# Tuning a helical minibinder against an arsenic resistance operon repressor

The target is a bacterial arsenic resistance operon repressor: MKIEIYDPAMCCSSGLCGPSIDPVLVKMNDAVMALKKQGVHVERFNLAQQPKAFMENPEVKSLLTKNGKKILPITIVNGKVFKTGEYPSYEELCQALGIEPLKVKPISLVNR

The starting binder has 63 residues: SAEAELRFLRIAYEEVLEEIIKILRESGDSPEARRMIIRKIRAFLEVAAEIYKKIEKEEREEQ

Modelled complex:
Amino acid sequence: MKIEIYDPAMCCSSGLCGPSIDPVLVKMNDAVMALKKQGVHVERFNLAQQPKAFMENPEVKSLLTKNGKKILPITIVNGKVFKTGEYPSYEELCQALGIEPLKVKPISLVNR
Amino acid sequence: SAEAELRFLRIAYEEVLEEIIKILRESGDSPEARRMIIRKIRAFLEVAAEIYKKIEKEEREEQ
Repeated sequence: MKIEIYDPAMCCSSGLCGPSIDPVLVKMNDAVMALKKQGVHVERFNLAQQPKAFMENPEVKSLLTKNGKKILPITIVNGKVFKTGEYPSYEELCQALGIEPLKVKPISLVNR
Repeated sequence: SAEAELRFLRIAYEEVLEEIIKILRESGDSPEARRMIIRKIRAFLEVAAEIYKKIEKEEREEQ
């Protein structure tokens, strides 16, 4: 089971992007961590850091050159393009892989 | 094709340039900013060299 995520250019690797943190990126990082704990091999590539990876995948290269950078992010599940233009949810990725999401305590137990 | 290769190169160039400008604007001339910029330039130059080789090979083979 393998997921490849082709990220848009970002300057956040060292914290030089300023004080704001994008909640979408936080959720995606959490999903990646959970998937790795479930034995899924996850790779991420950044266009500004690893442009060679974008060039070496013919489908990613084609999508990028035809559509421009708005096509990013691109998520590939088991070698097939799964989603473009936005990040998938953790639940969407689990469904695509045929695995069950890690169980989260029901909110109703917390609110009793 | 050479056109497709050059289009990819343009997209990569624009993204790297935008990132460099943002680093300089936000962080100035710090040692950390210099390292980030140099890494991005190096990664881009590697791609540019690969594309150049592909275009030259295609032109030679068509003759």

The site combines a hydrophobic patch (target Pro51, Phe54, Met55 and Leu64) with loops carrying Ala9 to Cys11 and Leu47 to Gln49. Target Lys52, Lys61 and Lys69 add positive charge, and the binder lays two helices across this surface.

All structures and binding effects here come from computation, not measurement. Each mutant is compared with the parent sequence, the best design up to that point.

## Helix 2 and the target loops

What does M36L, in binder helix 2, do? Predicted binding is essentially unchanged, and Met36 stays. Neither side chain holds a lasting contact with the target, so this hydrophobic swap has little to act on.

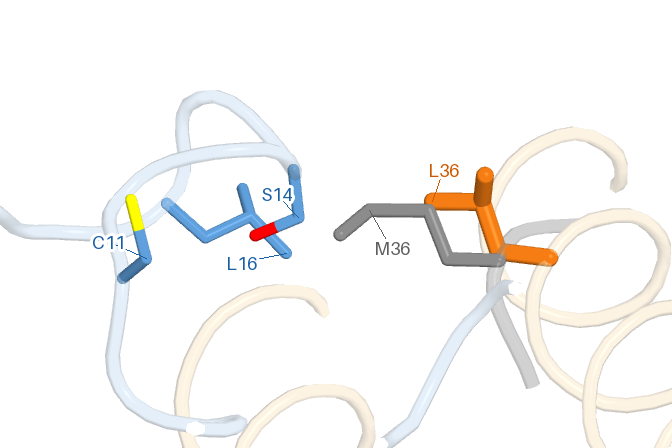
M36L near target Cys11, Ser14 and Leu16, with the old side chain gray, the new one orange and target residues blue. Only one of the repeated predictions is pictured each time, with dashes for its possible hydrogen bonds; the text follows the consensus of the predictions, so the two can differ.

Does K40R, exchanging one positive residue for another in helix 2, matter? The mutant ranks higher and becomes the parent sequence. Lys40 only grazes target Ala48 and Gln49, whereas Arg40 rests against both. Its longer reach and broad guanidinium group probably fit this loop better.

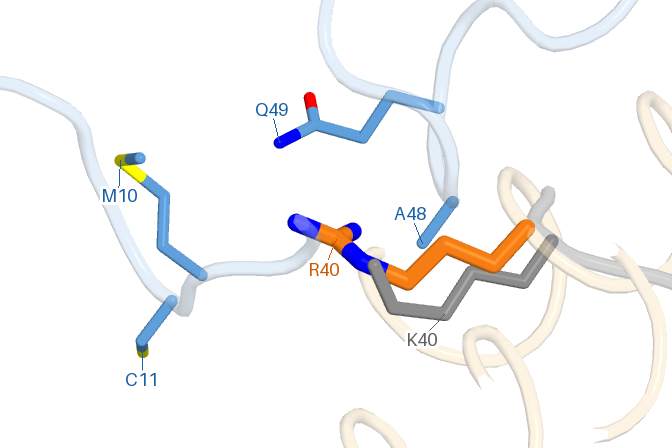
K40R beside target Met10, Cys11, Ala48 and Gln49.

How does R40V+I51F fare? Predicted binding is weaker. Binder Val40 keeps target Ala48 but loses Gln49, and farther along helix 2, Phe51 gives up the light contact Ile51 has with target Met55. Either loss could be responsible.

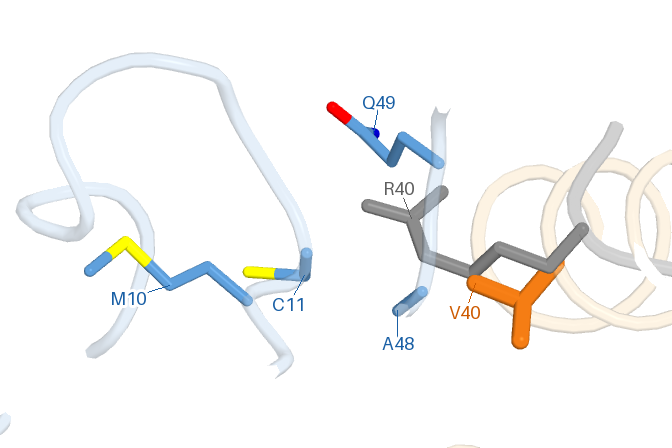
R40V beside target Met10, Cys11, Ala48 and Gln49.

What about E59L, near the end of helix 2? It comes out ahead in the prediction and is carried forward. Neither Glu59 nor Leu59 consistently meets the target, so the contacts do not explain the gain.

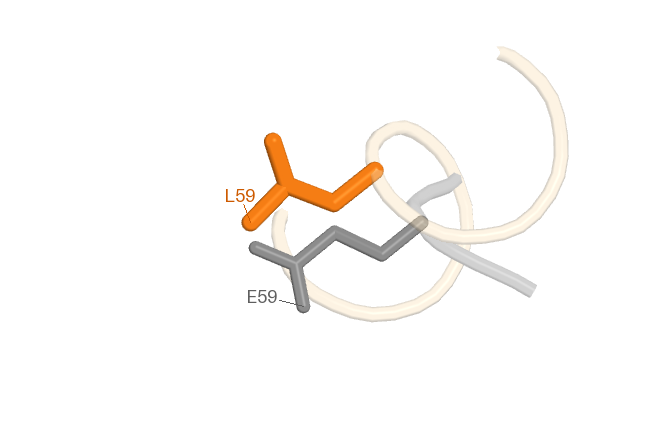
E59L, with no target residue close enough to draw.

## The loops and target Lys69

What happens when E19F puts an aromatic ring on helix 1? The mutant ranks about level, and Glu19 stays. The glutamate lies against target Ala9, Met10 and Ala48 and hydrogen-bonds to the Met10 backbone. Phenylalanine cannot make that bond and sits against target Met10 and Leu16. Elsewhere, binder Lys22, Met36 and Arg40 gain contacts while Glu15 and Val16 lose some, so the changes may cancel.

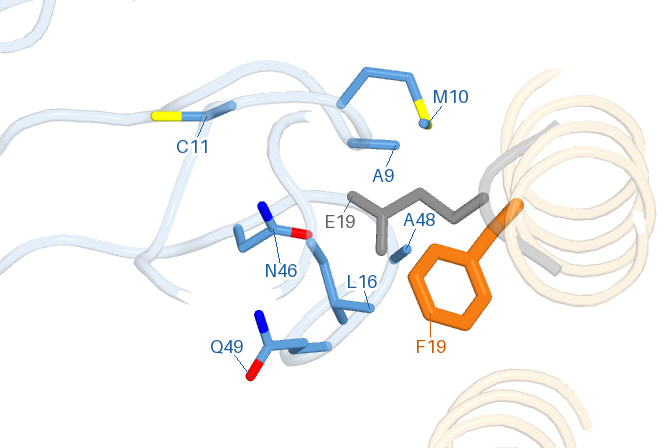
E19F among target Ala9, Met10, Leu16 and Ala48.

Does shortening a helix 1 acid with E18D change anything? The prediction hardly moves, and Glu18 stays. Its salt bridge to target Lys69 fades to a faint contact, and binder Glu15 loses its hydrogen bond to the target Ala9 backbone. The bridge seems dispensable here, perhaps because Glu15 also pairs with Lys69.

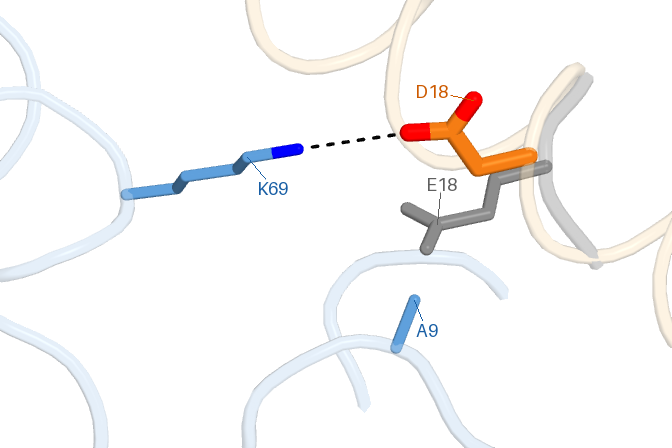
E18D near target Ala9 and Lys69.

What does R40T do in helix 2? This mutant is predicted to bind more weakly. In the current parent sequence, Arg40 hydrogen-bonds to the backbone of target Cys11 and leans on Gln49, whereas threonine only brushes Ala48 and Gln49. It appears too short for the job. Binder Glu15 and Val16 also lose their respective hydrogen bond to target Ala9 and contact with Ala48.

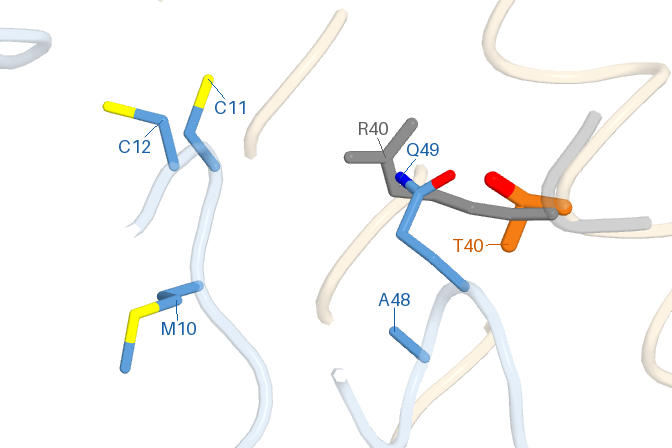
R40T beside target Cys11, Ala48 and Gln49.

How does a charge reversal in helix 1, E15K, turn out? Predicted binding is far weaker. Glu15 forms a salt bridge with target Lys69 and a hydrogen bond to the Ala9 backbone. Lysine still fits against target Ala9 and Leu47, and adds Ala48, but loses both polar interactions. Its positive charge near Lys69 probably causes repulsion.

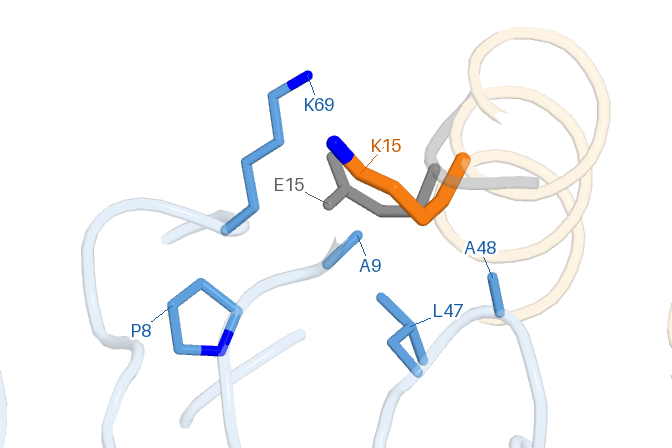
E15K among target Ala9, Leu47, Ala48 and Lys69.

## Around target Thr65, Pro51 and Leu47

What comes of A4L, at the start of helix 1? The predicted effect is neutral, and Ala4 stays. Both residues only skim target Thr65, so the extra hydrophobic surface finds no partner.

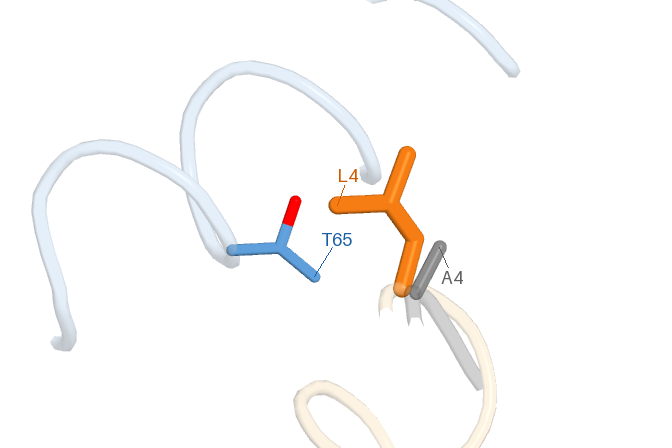
A4L near target Thr65.

Where does R40I+A43G rank? It ranks far lower than the parent sequence. Binder Ile40 loses the hydrogen bond to target Cys11 and scarcely reaches Gln49, while Gly43 lacks the methyl group that Ala43 sets against target Pro51. Binder Glu15 and Val16 lose loop contacts, and Glu50 loses its salt bridge to target Lys52. Glycine may also loosen helix 2, but the two mutations' shares cannot be separated.

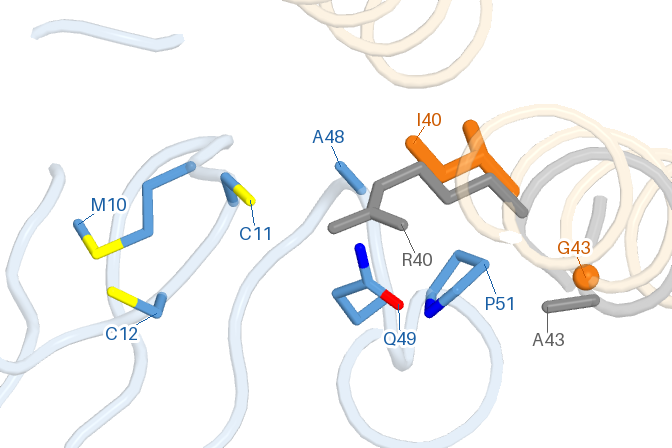
R40I+A43G beside target Cys11, Ala48, Gln49 and Pro51.

What if A12E adds an acid to helix 1? The predicted effect is strongly negative. Glu12 presses against target Pro51, which Ala12 hardly reaches, yet binder Glu15 loses its bond to target Ala9 and binder Val16 leaves target Ala48. A larger, charged group in these nonpolar surroundings probably crowds the interface and sheds water without gaining a partner.

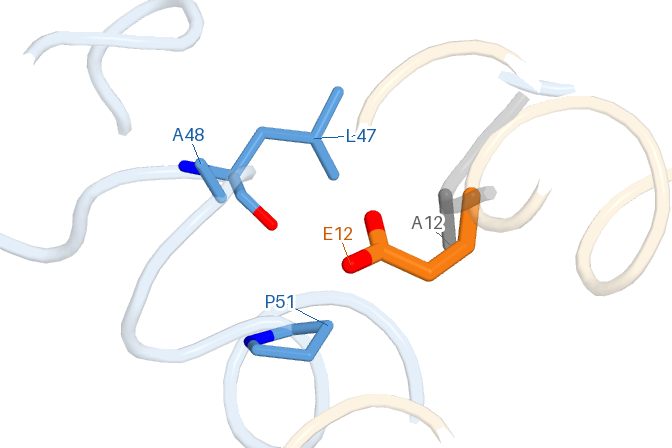
A12E near target Leu47, Ala48 and Pro51.

How does E5D+E15A, shortening two helix 1 side chains, compare? It is predicted to bind more tightly, and both mutations join the parent sequence. Asp5 preserves the salt bridge to target Lys61. Ala15 gives up the bonds to target Lys69 and Ala9 and nestles against Leu47 and Ala48. Binder Phe8 trades target Thr65 for Pro51, and binder Lys22 reaches target Cys11. A small nonpolar residue may suit position 15 by avoiding both the cost of burying an acid and lysine's repulsion, though neither mutation is tested alone.

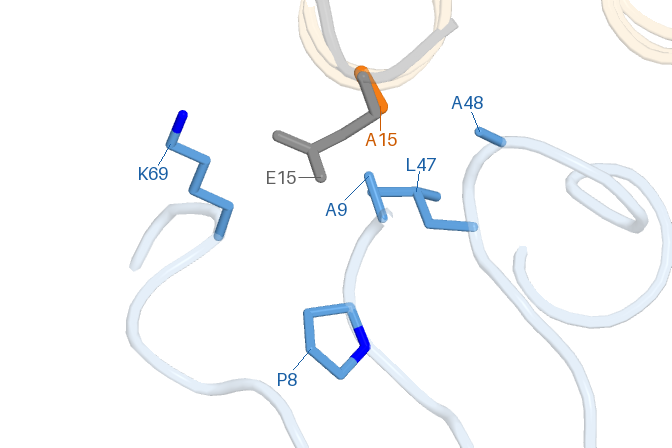
E15A among target Ala9, Leu47, Ala48 and Lys69.

## The edges near target Cys11 and Lys61

Does A4G+K22E shift the prediction? Predicted binding is much the same, and neither mutation is kept. Binder position 4 remains at the fringe of target Lys61 and Thr65. Glu22 meets target Cys11 just as Lys22 does, suggesting that this contact is indifferent to charge.

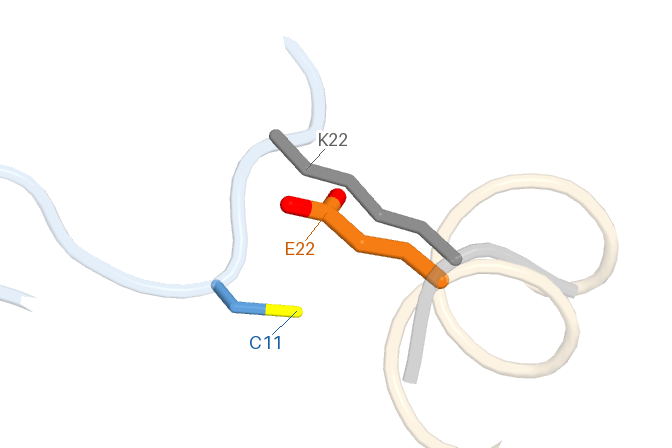
K22E beside target Cys11.

And K22E+K54E, a charge reversal on each helix? This mutant ties in the prediction, leaving the parent sequence unchanged. Binder Glu22 keeps target Cys11, and Glu54 removes a positive charge near target Lys61 without forming a stable contact itself. Binder Glu19 gains contact with target Cys11 and a hydrogen bond to Gln49, but these apparent gains bring no net benefit.

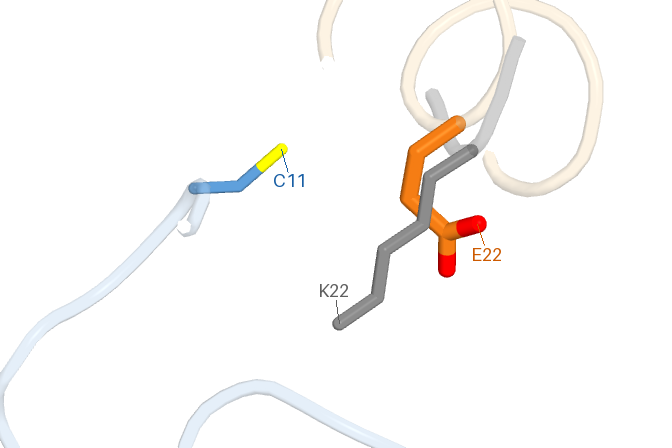
K22E, from K22E+K54E, beside target Cys11.

## The hydrophobic patch and its surroundings

What follows from F8I+E19Y in helix 1? The mutant comes out far behind in the prediction. Phe8 spans target Pro51, Phe54, Met55, Lys61 and Leu64, while the smaller isoleucine loses Pro51 and Phe54 and picks up Thr65. Binder Tyr19 forfeits the hydrogen bond to target Met10 and only grazes Ala9. The earlier tolerance of E19F points toward the lost Phe8 ring, but tyrosine sits differently and may share the blame.

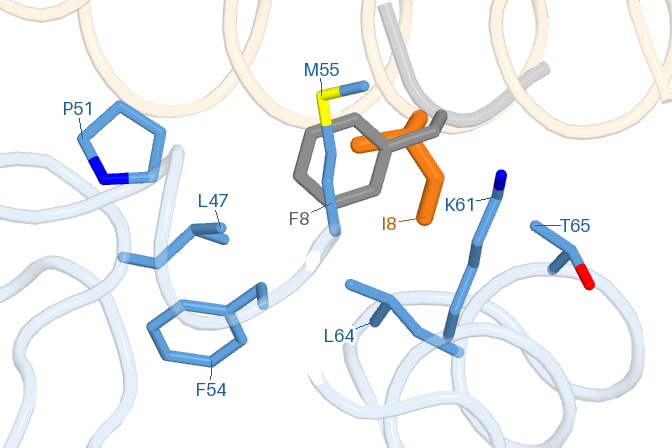
F8I among target Pro51, Phe54, Met55, Lys61, Leu64 and Thr65.

What is the effect of R7K+E50Y? Predicted binding is weaker. Binder Lys7 retains the contact Arg7 makes with target Thr65. On helix 2, Tyr50 still covers target Met55 and removes an acid near Glu56, but it loses the salt bridge to Lys52. Binder Lys22 also leaves target Cys11. The missing bridge is a plausible cause, though it is not isolated.

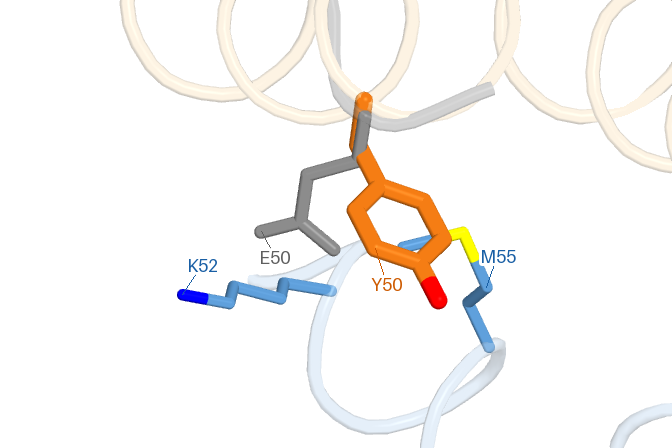
E50Y beside target Lys52 and Met55.

How does E18S+I51K do? It is predicted to bind far more weakly. Binder Ser18 drops the salt bridge to target Lys69, which may matter more now that Glu15 is gone. Binder Lys51 touches target Met55 as isoleucine does, but brings a positive charge close to Lys61. Binder Phe8 loses target Lys61, and binder Glu50 loses its bridge to target Lys52. Both mutations may contribute.

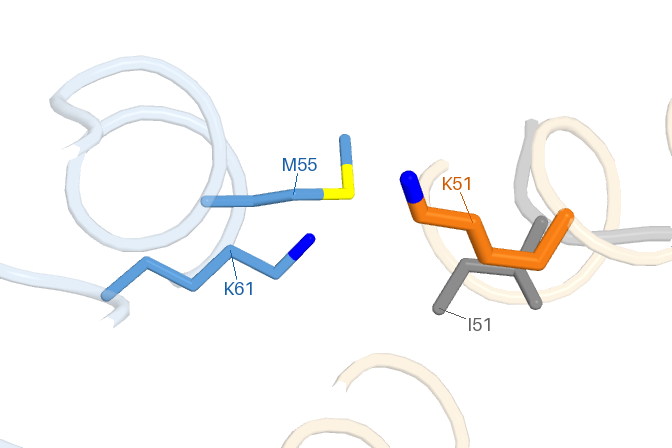
I51K beside target Met55 and Lys61.

What does D5E+E26L, at opposite ends of helix 1, produce? The predicted effect is negligible, and the pair is not adopted. Either acid at position 5 pairs with target Lys61, while position 26 swaps glancing contacts with target Gly18 and Pro19 for one with Leu16. Binder Phe8 returns from target Pro51 to Thr65, and binder Lys22 leaves target Cys11. This hints that E15A drives the earlier gain, unless Leu26 masks a cost of restoring Glu5.

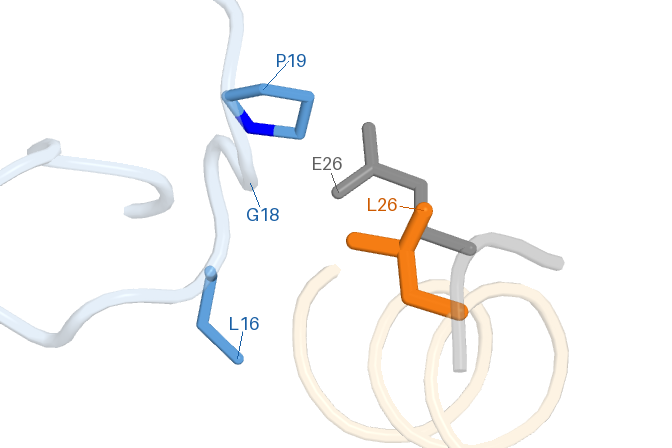
E26L near target Leu16, Gly18 and Pro19.

## The whole interface

The best design carries E5D+E15A+K40R+E59L: SAEADLRFLRIAYEAVLEEIIKILRESGDSPEARRMIIRRIRAFLEVAAEIYKKIEKELREEQ

It ranks far higher than the starting binder, and its interface is predicted with confidence.

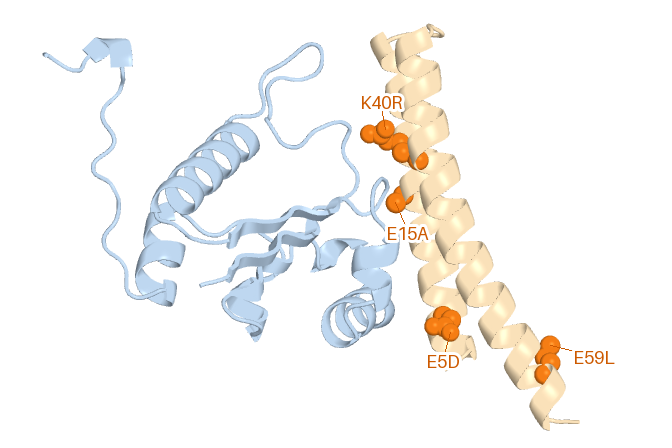
The final complex, with the target pale blue, the binder pale orange and the side chains changed by E5D+E15A+K40R+E59L as orange spheres.

The predictions favor a nonpolar center: aromatic binder Phe8 across the hydrophobic patch, supported by Ile11, Ala43, Val47 and Ile51. Near target Leu47, Ala48 and Pro51, they favor small side chains, with alanine at binder positions 12 and 15. At position 40 they prefer arginine, which can reach the target loops. Around this center, acids at binder positions 5, 18 and 50 pair with target Lys61, Lys69 and Lys52. Several of these preferences rest on paired mutations or modelled contacts alone, and the benefit of Leu59 remains unexplained.

The clearest predicted penalties come from glutamate at binder position 12, lysine at 15 and a short side chain at 40. Paired mutations also caution against removing the Phe8 ring, placing glycine at 43 or lysine at 51, and giving up the acids at 18 and 50. The changes tried at positions 4, 22, 26, 36 and 54 make little difference to predicted binding.